Nanobody variants against a DUF4180 domain protein

The target is a DUF4180 domain-containing protein from Cytophagales, and the sequence used here may be just one domain of it. The binding site is largely helical, with adjoining loops and a little strand.

Target sequence: MNHSLHNINGQVIAELHANGTIIRDAQQFLEIMMNLPADKMVIHQACIDESFFDLRSGLAGEILQKVVNYSRQLGIVGDFSSYESKSLRDFIRESNKSNTVVFVSTLGDALKRLSA

Starting nanobody (VHH): QVQLVESGGGMVQPGGSLRLSCAASGFTFSFFFDSWVRRAPGKGPEWVSWIFSDGEEKYYADSVKGRFTISRDNAKNTLYLQMNSLKPEDTALYYCARVEFYFRGFIQSYHWGQGTQVTVSS

Co-folded model of the target and the binder:
């Protein structure tokens, strides 16, 4: 799996590198997460199937559930401001109240949230 | 104890109307969406409508758009589906479902009712 490691305050965070969408369901996400050499990971928005951002698909809940069940942390870097669904915006806001799964606009913000 | 209980099904002629209700109890989270799902004889589940917990954001499958209306009464914690211009292909067992979101342990949990039968025939 192509990735970079970041060491922030003694904490190791794996940044996933992908050319296009490689996460299309929760099982694929789980396999990727379990093969990374860190408990904290960052992914970029483009690597996740767009259905993640439609709450009716169930993909977002399933992926976040994997993160929680395996005691991991996830940062998703992207631009979420263009989504029109109020429920999706509320989901993102609620997730961002903790550091378990965060939606942020830059890698730096992701690394800061995951190392806090 | 969480529960979802559907009612309002029955037999109706093509072109008729029915209003389904779903009473919800025992739920504590304020961040959720409700849906109506139907299962026709010999078919898999079909999601026909969704409504988010604020009661404003609503969605419909193309097969029911313009004929069905989803709504909620938050004071009674009751979900409704107004079904107009019913067709024989709307014949199905109709379930309500709730998906709750909780960001401190469980992220997403699904709850289902037992269903109410709608039969549209001449």
């Amino acid at each position: 799996m192509n990735h970079s490691l970041h060491n922030i305050n003694g904490q190791v965070i794996a940044e996933l590198h992908a050319n296009g969408t490689i996460i299309r369901d929760a099982q694929q996400f789980l396999e990727i997460m379990m093969n990374l050499p860190a408990d904290k990971m960052v992914i970029h928005q483009a690597c996740i199937d767009e259905s993640f951002f439609d709450l009716r698909s169930g993909l977002a809940g399933e992926i976040l559930q994997k993160v929680v069940n395996y005691s991991r942390q996830l940062g998703i870097v992207g631009d979420f401001s263009s989504y029109e669904s109020k429920s999706l915006r509320d989901f993102i806001r609620e997730s961002n109240k903790s550091n378990t799964v965060v939606f942020v606009s830059t890698l730096g913000d992701a690394l800061k949230r995951l190392s806090a | 104890q969480v529960q979802l209980v559907e009612s309002g099904g029955g037999m109706v002629q093509p072109g008729g109307s029915l209003r389904l209700s779903c009473a919800a109890s025992g739920f504590t989270f304020s961040f959720f969406f409700d849906s109506w799902v139907r299962r026709a004889p010999g078919k898999g589940p079909e999601w026909v409508s969704w409504i988010f917990s604020d009661g404003e954001e609503k969605y419909y499958a193309d097969s029911v758009k313009g004929r069905f209306t989803i709504s909620r009464d938050n004071a009674k914690n009751t979900l409704y589906l107004q079904m107009n211009s019913l067709k024989p292909e709307d014949t199905a067992l109709y379930y309500c479902a709730r998906v709750e979101f909780y960001f401190r342990g469980f992220i997403q949990s699904y709850h289902w009712g037992q269903g109410t039968q709608v039969t549209v025939s001449s």

Numbering runs sequentially along each chain, without an antibody scheme. One side of the target's site includes Leu55, Arg56, Gly58, Gly61, Glu62, Leu64, Gln65 and Val68; the other includes Ser85, Ser87, Phe91, Glu94 and Ser95. All structures and binding effects described here, however plausible, are computed and have not been measured. Each variant carries replacements in the binder and is compared with the parent, the best design up to that point.

The first variant is F103Q, in CDR3, where Phe103 lies against the target's Phe91, Glu94 and Ser95. Computed binding goes down sharply, and the variant cannot be placed reliably on the target. A flexible, polar glutamine probably cannot cover this helical surface as the flat ring does.

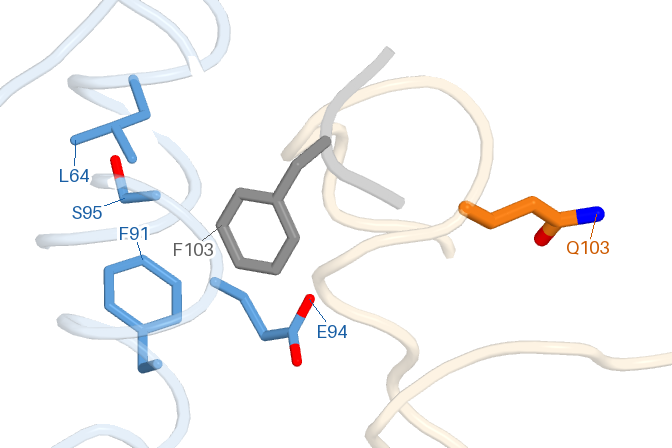
F103Q laid onto the parent's pose near target Phe91, Glu94 and Ser95, with the old side chain gray, the new one orange and target residues blue. In every panel, a dashed line is a polar contact in that particular model; the discussion ignores those that don't recur across predictions.

F52S replaces a CDR2 ring that rests on the target's Ser87. The variant is expected to be a much weaker binder, and no dependable model of its complex emerges. Serine is far smaller than phenylalanine and likely leaves a gap in the interface.

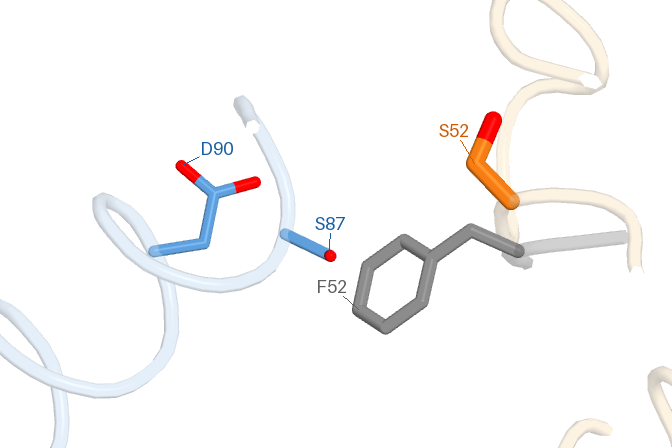
F52S overlaid on the parent's pose, with target Ser87 and Asp90.

G105R and Q108F come together in CDR3. The backbone of Gly105 hydrogen-bonds to target Gln65, while Gln108 bonds to the backbone of target Gly58 and sits against Gly61. Computed binding is about level, and the parent stays. Arg105 only grazes target Val68, while Phe108 keeps the Gly61 contact and bonds to Gln65 through its backbone. Lost and gained interactions may roughly cancel.

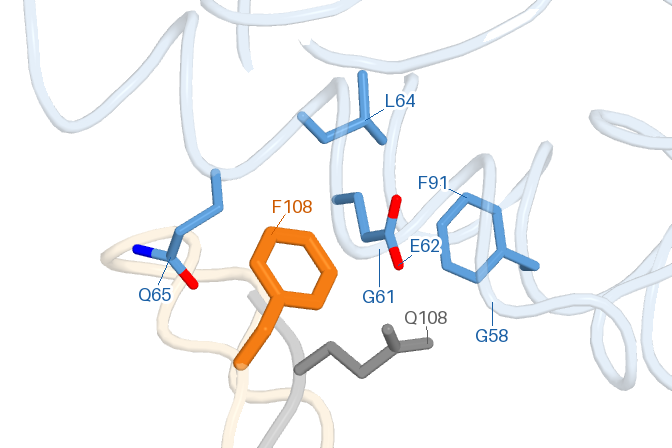
Q108F among target Gly58, Gly61, Glu62 and Gln65.

The next variant pairs E57Q with Q108N. Glu57, in CDR2, hydrogen-bonds to the target's Ser85 and Ser87, including the Ser87 backbone, and Gln108 meets target Gly58 and Gly61. The pair underperforms badly in silico, with no trustworthy bound arrangement. Glutamine lacks the charge that likely strengthens the serine bonds, and asparagine may be too short to reach Gly58. Either replacement could be responsible.

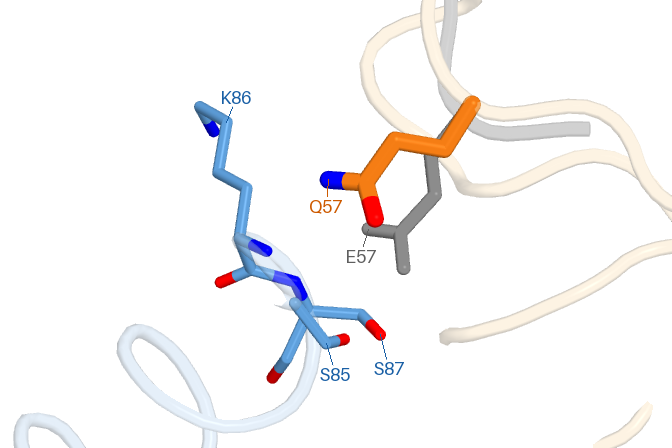
E57Q on the parent's pose, beside target Ser85, Lys86 and Ser87.

I107Q changes a CDR3 isoleucine that contacts the target's Gly61, Leu64, Gln65 and Val68 and bonds to Gln65 through its backbone. Computed binding goes up greatly, and this variant becomes the parent. Gln107 merely brushes Gln65, so its own contacts do not explain the gain. One possibility is that a polar residue here turns toward solvent and lets neighboring CDR3 residues fit the helix better.

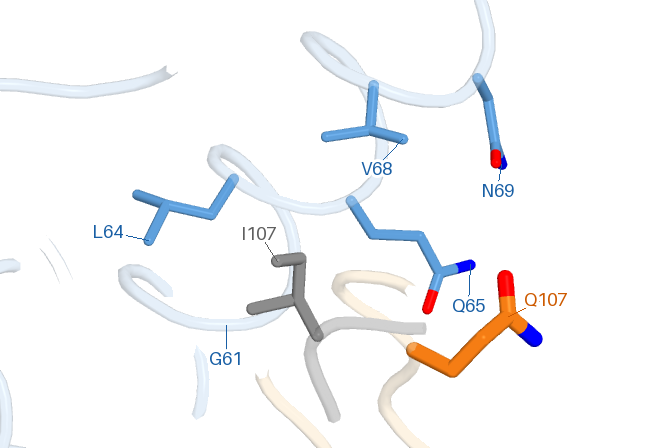
I107Q with target Gly61, Leu64, Gln65 and Val68.

F33I and Y110P are made together. In this parent, Phe33 of CDR1 leans on the target's Arg56, and Tyr110 of CDR3 hydrogen-bonds to target Glu62. The combination is predicted to be very harmful, and its position on the target is uncertain. Isoleucine lacks the aromatic face that suits arginine, while proline removes the hydroxyl and could distort the loop. The two effects cannot be separated.

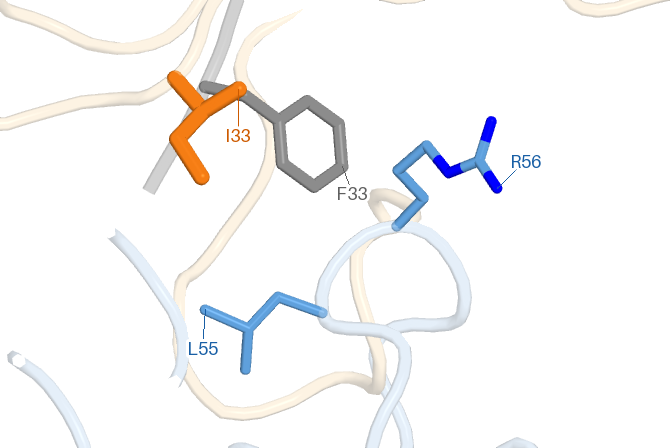
F33I superimposed on the parent's pose, with target Leu55 and Arg56.

E57L puts leucine in place of the glutamate that bonds to the target's Ser85 and Ser87. This variant is far inferior by the score and yields no convincing complex. A leucine side chain cannot accept hydrogen bonds, so it probably leaves the serine hydroxyls and the backbone amide without their partner.

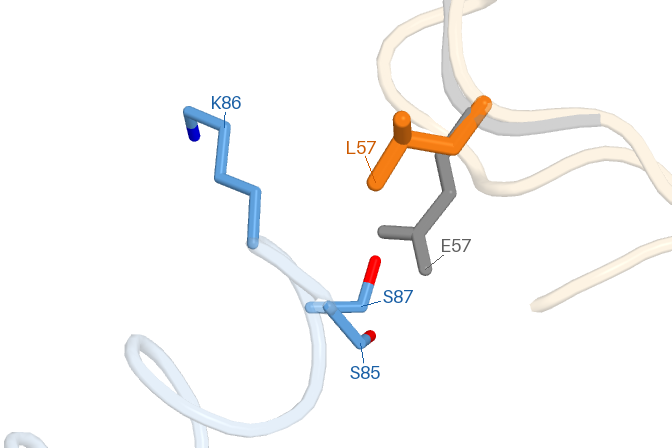
E57L laid onto the parent's pose near target Ser85, Lys86 and Ser87.

E57W exchanges the same serine-binding glutamate for a large aromatic residue. Computed binding drops steeply, and the new contacts cannot be assigned. Extra surface apparently does not make up for the carboxylate, and the indole may also crowd the start of the target's helix.

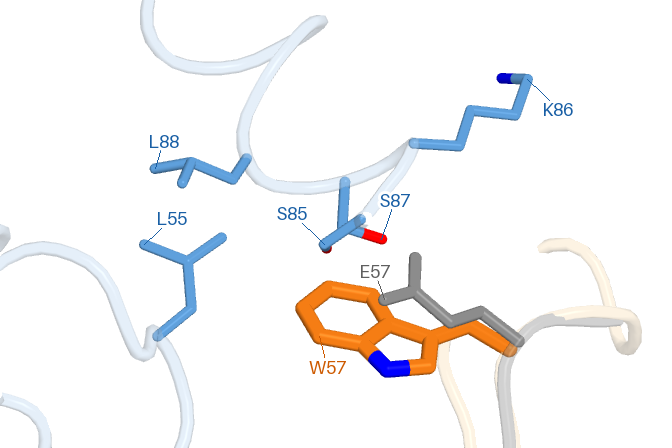
E57W on the parent's pose, with target Leu55, Ser85, Ser87 and Leu88.

S30D and Q107K add opposite charges to different loops. Ser30, in CDR1, has no consistent contact with the target, and Gln107 lightly touches target Gln65. The variant outperforms the parent in silico, and both replacements are carried forward. Asp30 likewise has no regular partner, and Lys107 only skims Gln65, so the contacts leave the gain unexplained. Either replacement might act through loop shape or longer-range electrostatics.

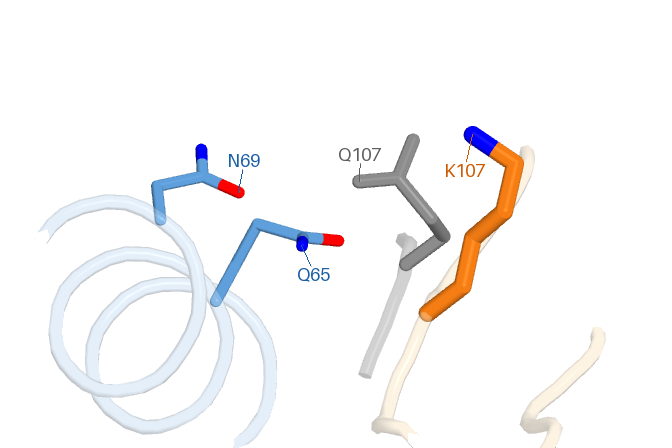
Q107K beside target Gln65 and Asn69.

G105R and Q108F are now applied to the parent carrying Asp30 and Lys107. Here Gly105 just reaches the target's Val68, while Gln108 rests on target Gly61 and makes a backbone hydrogen bond to Gln65. Computed binding goes down. The new residues keep those contacts, but binder Phe106 moves from target Gly61 and Gln65 to Val68, Thr100 and Val101, and binder Phe31 loses target Asp90. Since the pair was neutral earlier, its effect seems to depend on the surrounding loop, perhaps because Arg105 now has the positive Lys107 nearby.

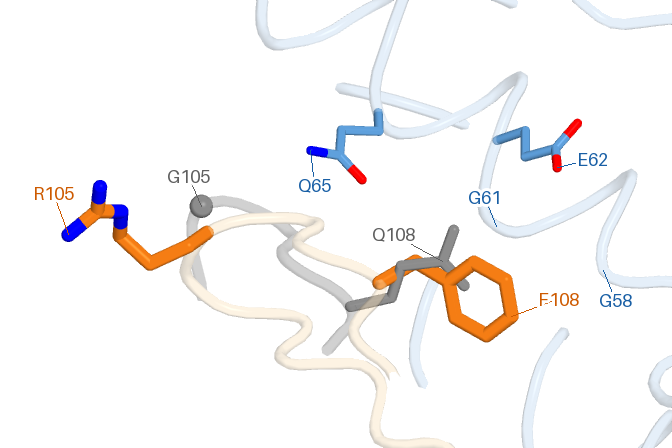
Q108F and G105R, with target Gly58, Gly61, Glu62 and Gln65.

F106G removes a CDR3 side chain that, in the parent, lies among the target's Gly61, Leu64, Gln65 and Phe91. The result is expected to be a far weaker binder and has no well-defined bound position. Glycine probably leaves this largely nonpolar patch uncovered and makes the loop more mobile.

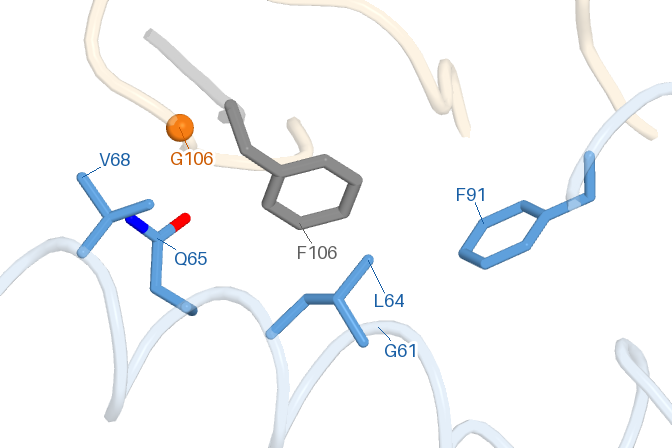
F106G overlaid on the parent's pose, with target Gly61, Leu64, Gln65 and Phe91.

F31Y is combined with E57R. Phe31, in CDR1, touches the target's Leu55, Ser87, Asp90 and Phe91, and Glu57 holds target Ser85 and Ser87. In silico the variant underperforms by a wide margin, without a reliable model of the complex. Arginine donates hydrogen bonds where glutamate accepts them, which could account for the loss given the other variants at position 57. The effect of Tyr31 alone is unknown.

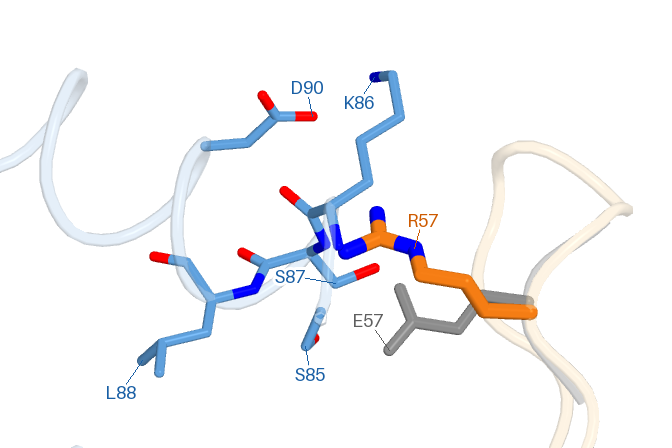
E57R on the parent's pose, near target Ser85, Lys86, Ser87 and Asp90.

Y110I replaces a tyrosine that now makes only glancing contact with the target's Gly58. The replacement is predicted to be harmless but brings no gain, so the parent is kept. Ile110 has no lasting target contact. Elsewhere, binder Phe101 gains target Gly61 and Leu64, while binder Phe106 trades target Gly61, Gln65 and Phe91 for Val68. The tyrosine's ring and hydroxyl appear dispensable in this parent.

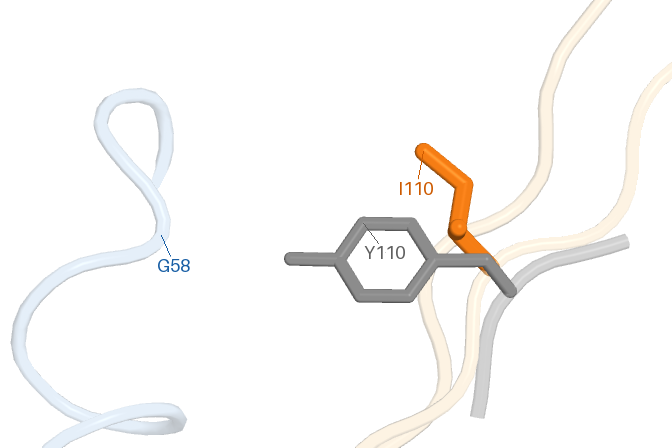
Y110I beside target Gly58.

Y110D puts an acid at the same position, where the tyrosine grazes target Gly58. Computed binding falls a long way, and the binder's placement becomes unclear. Because isoleucine is tolerated, loss of the ring is an unlikely cause. Aspartate may be repelled by the target's nearby Glu62, or the loop may need a bulky, nonpolar side chain for support.

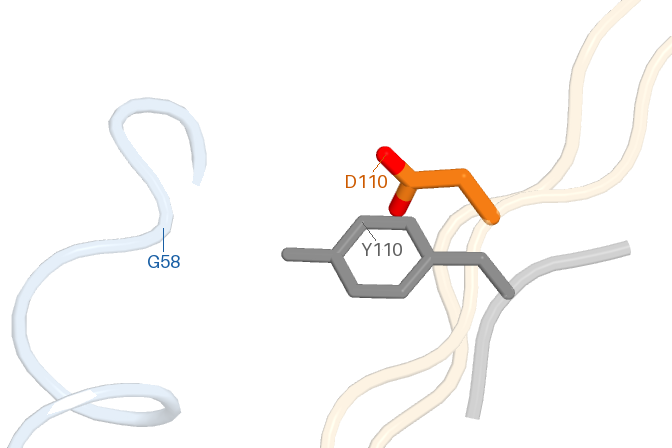
Y110D beside target Gly58.

F52S is made in the current parent, where Phe52 contacts the target's Leu55 and Arg56 as well as Ser87. The variant is far inferior by the score, again with no credible bound structure. The same result in two backgrounds suggests that bulk here is needed regardless of the changes at binder positions 30 and 107.

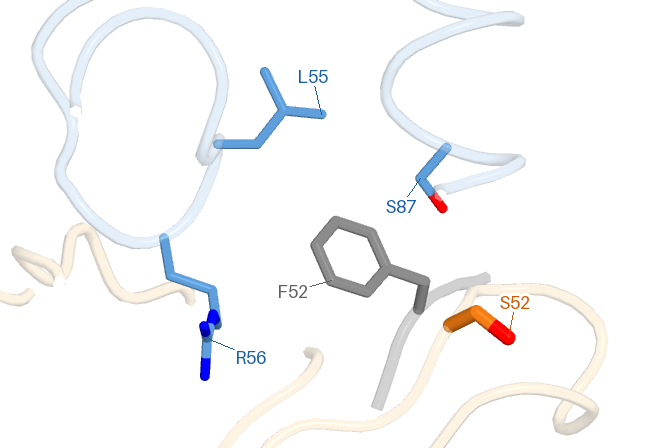
F52S laid onto the parent's pose, with target Leu55, Arg56 and Ser87.

F52Y and F103L alter both the ring against target Leu55, Arg56 and Ser87 and the ring against target Phe91, Glu94 and Ser95. The variant is expected to be a weaker binder. Tyr52 leaves Leu55 and Arg56, lying against target Lys86 and Ser87 and hydrogen-bonding to Asp90. Leu103 keeps Phe91 and Glu94 but misses Ser95. Binder Phe31 also exchanges target Leu55, Ser87 and Phe91 for Glu94, and binder Phe33 picks up Ser87. The new hydrogen bond seemingly does not repay the lost packing, though neither replacement can be singled out.

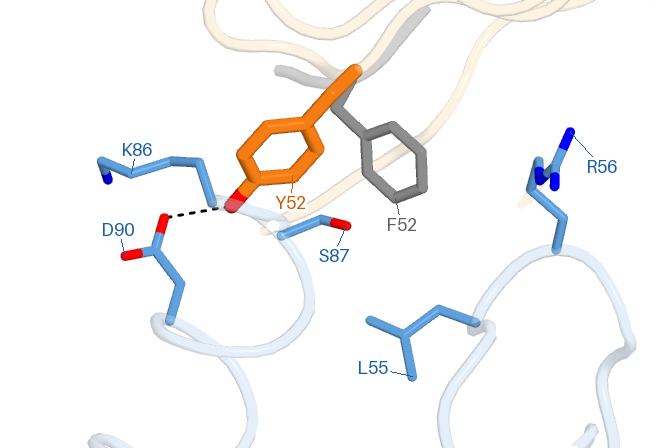
F52Y among target Leu55, Arg56, Lys86, Ser87 and Asp90.

F103R brings a positive charge to the position facing the target's Phe91, Glu94 and Ser95. It is predicted to be severely harmful, and no clear binding geometry results. Arginine could in principle pair with Glu94, but as with glutamine, giving up nonpolar contact with Phe91 probably matters more.

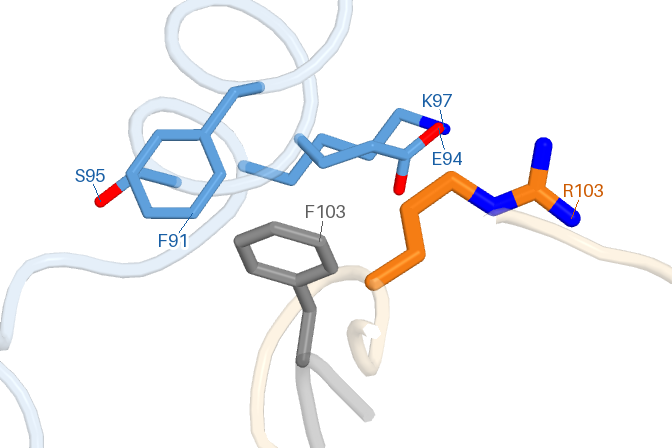
F103R superimposed on the parent's pose, with target Phe91, Glu94, Ser95 and Lys97.

G105V adds a small branched side chain where the CDR3 glycine lightly touches target Val68. Computed binding goes up, and the replacement is kept. Val105 itself still only brushes Val68. Binder Phe101 gains target Gly61 and Leu64, binder Phe106 shifts from target Gly61 and Gln65 to Val68, and binder Phe31 loses target Asp90. Similar shifts occur in variants that do not improve, so they are not a sufficient explanation. Valine may help by restricting the loop's flexibility.

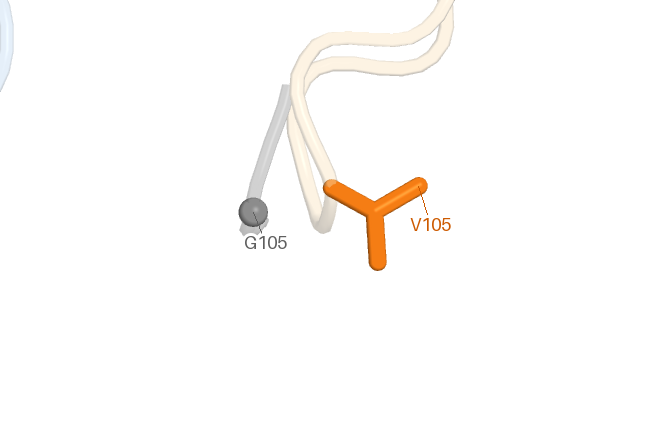
G105V, with no target residue close enough to be drawn.

The best design overall carries S30D, G105V and I107K, the last reached by way of glutamine. It is expected to be a much stronger binder than the starting nanobody, and its interface is modelled with confidence.

Final sequence: QVQLVESGGGMVQPGGSLRLSCAASGFTFDFFFDSWVRRAPGKGPEWVSWIFSDGEEKYYADSVKGRFTISRDNAKNTLYLQMNSLKPEDTALYYCARVEFYFRVFKQSYHWGQGTQVTVSS

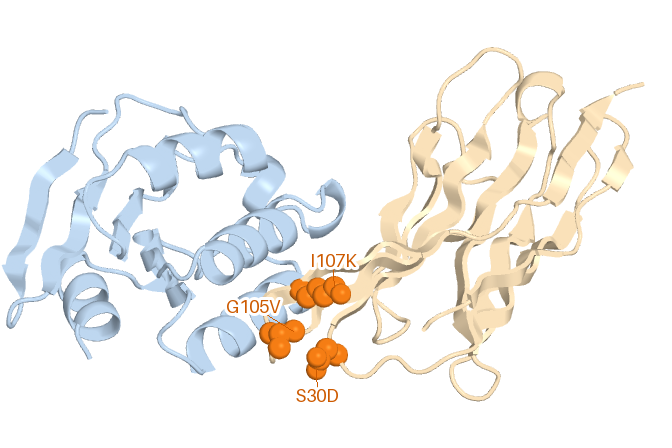
The whole final complex, with the target pale blue, the binder pale orange and the side chains that differ from the start as orange spheres.

For this target, the predictions favor a broad aromatic surface with an acidic anchor. The anchor is binder Glu57, whose carboxylate bonds to target Ser85 and Ser87; every variant that replaces it fares far worse. Phenylalanine is favored at binder position 52, against target Leu55, Arg56 and Ser87; at 103, against Phe91, Glu94 and Ser95; and at 106, which ends up against Leu64, Val68, Thr100 and Val101. In the final model, the binder's Phe31, Phe33, Trp50, Tyr59 and Phe101 extend this surface around target Leu55, Arg56 and Phe91, and binder Gln108 bonds to target Gly58 and Gln65, although none of these is tested alone.

Within CDR3, the predictions favor valine over glycine at 105 and a long polar residue over isoleucine at 107, even though neither position then makes much contact. Position 110 accepts tyrosine or isoleucine. The changes to avoid, by these predictions, are removing the Glu57 carboxylate, cutting Phe52 or Phe106 down to a very small residue, making position 103 polar or charged, and placing aspartate at 110 near the target's Glu62.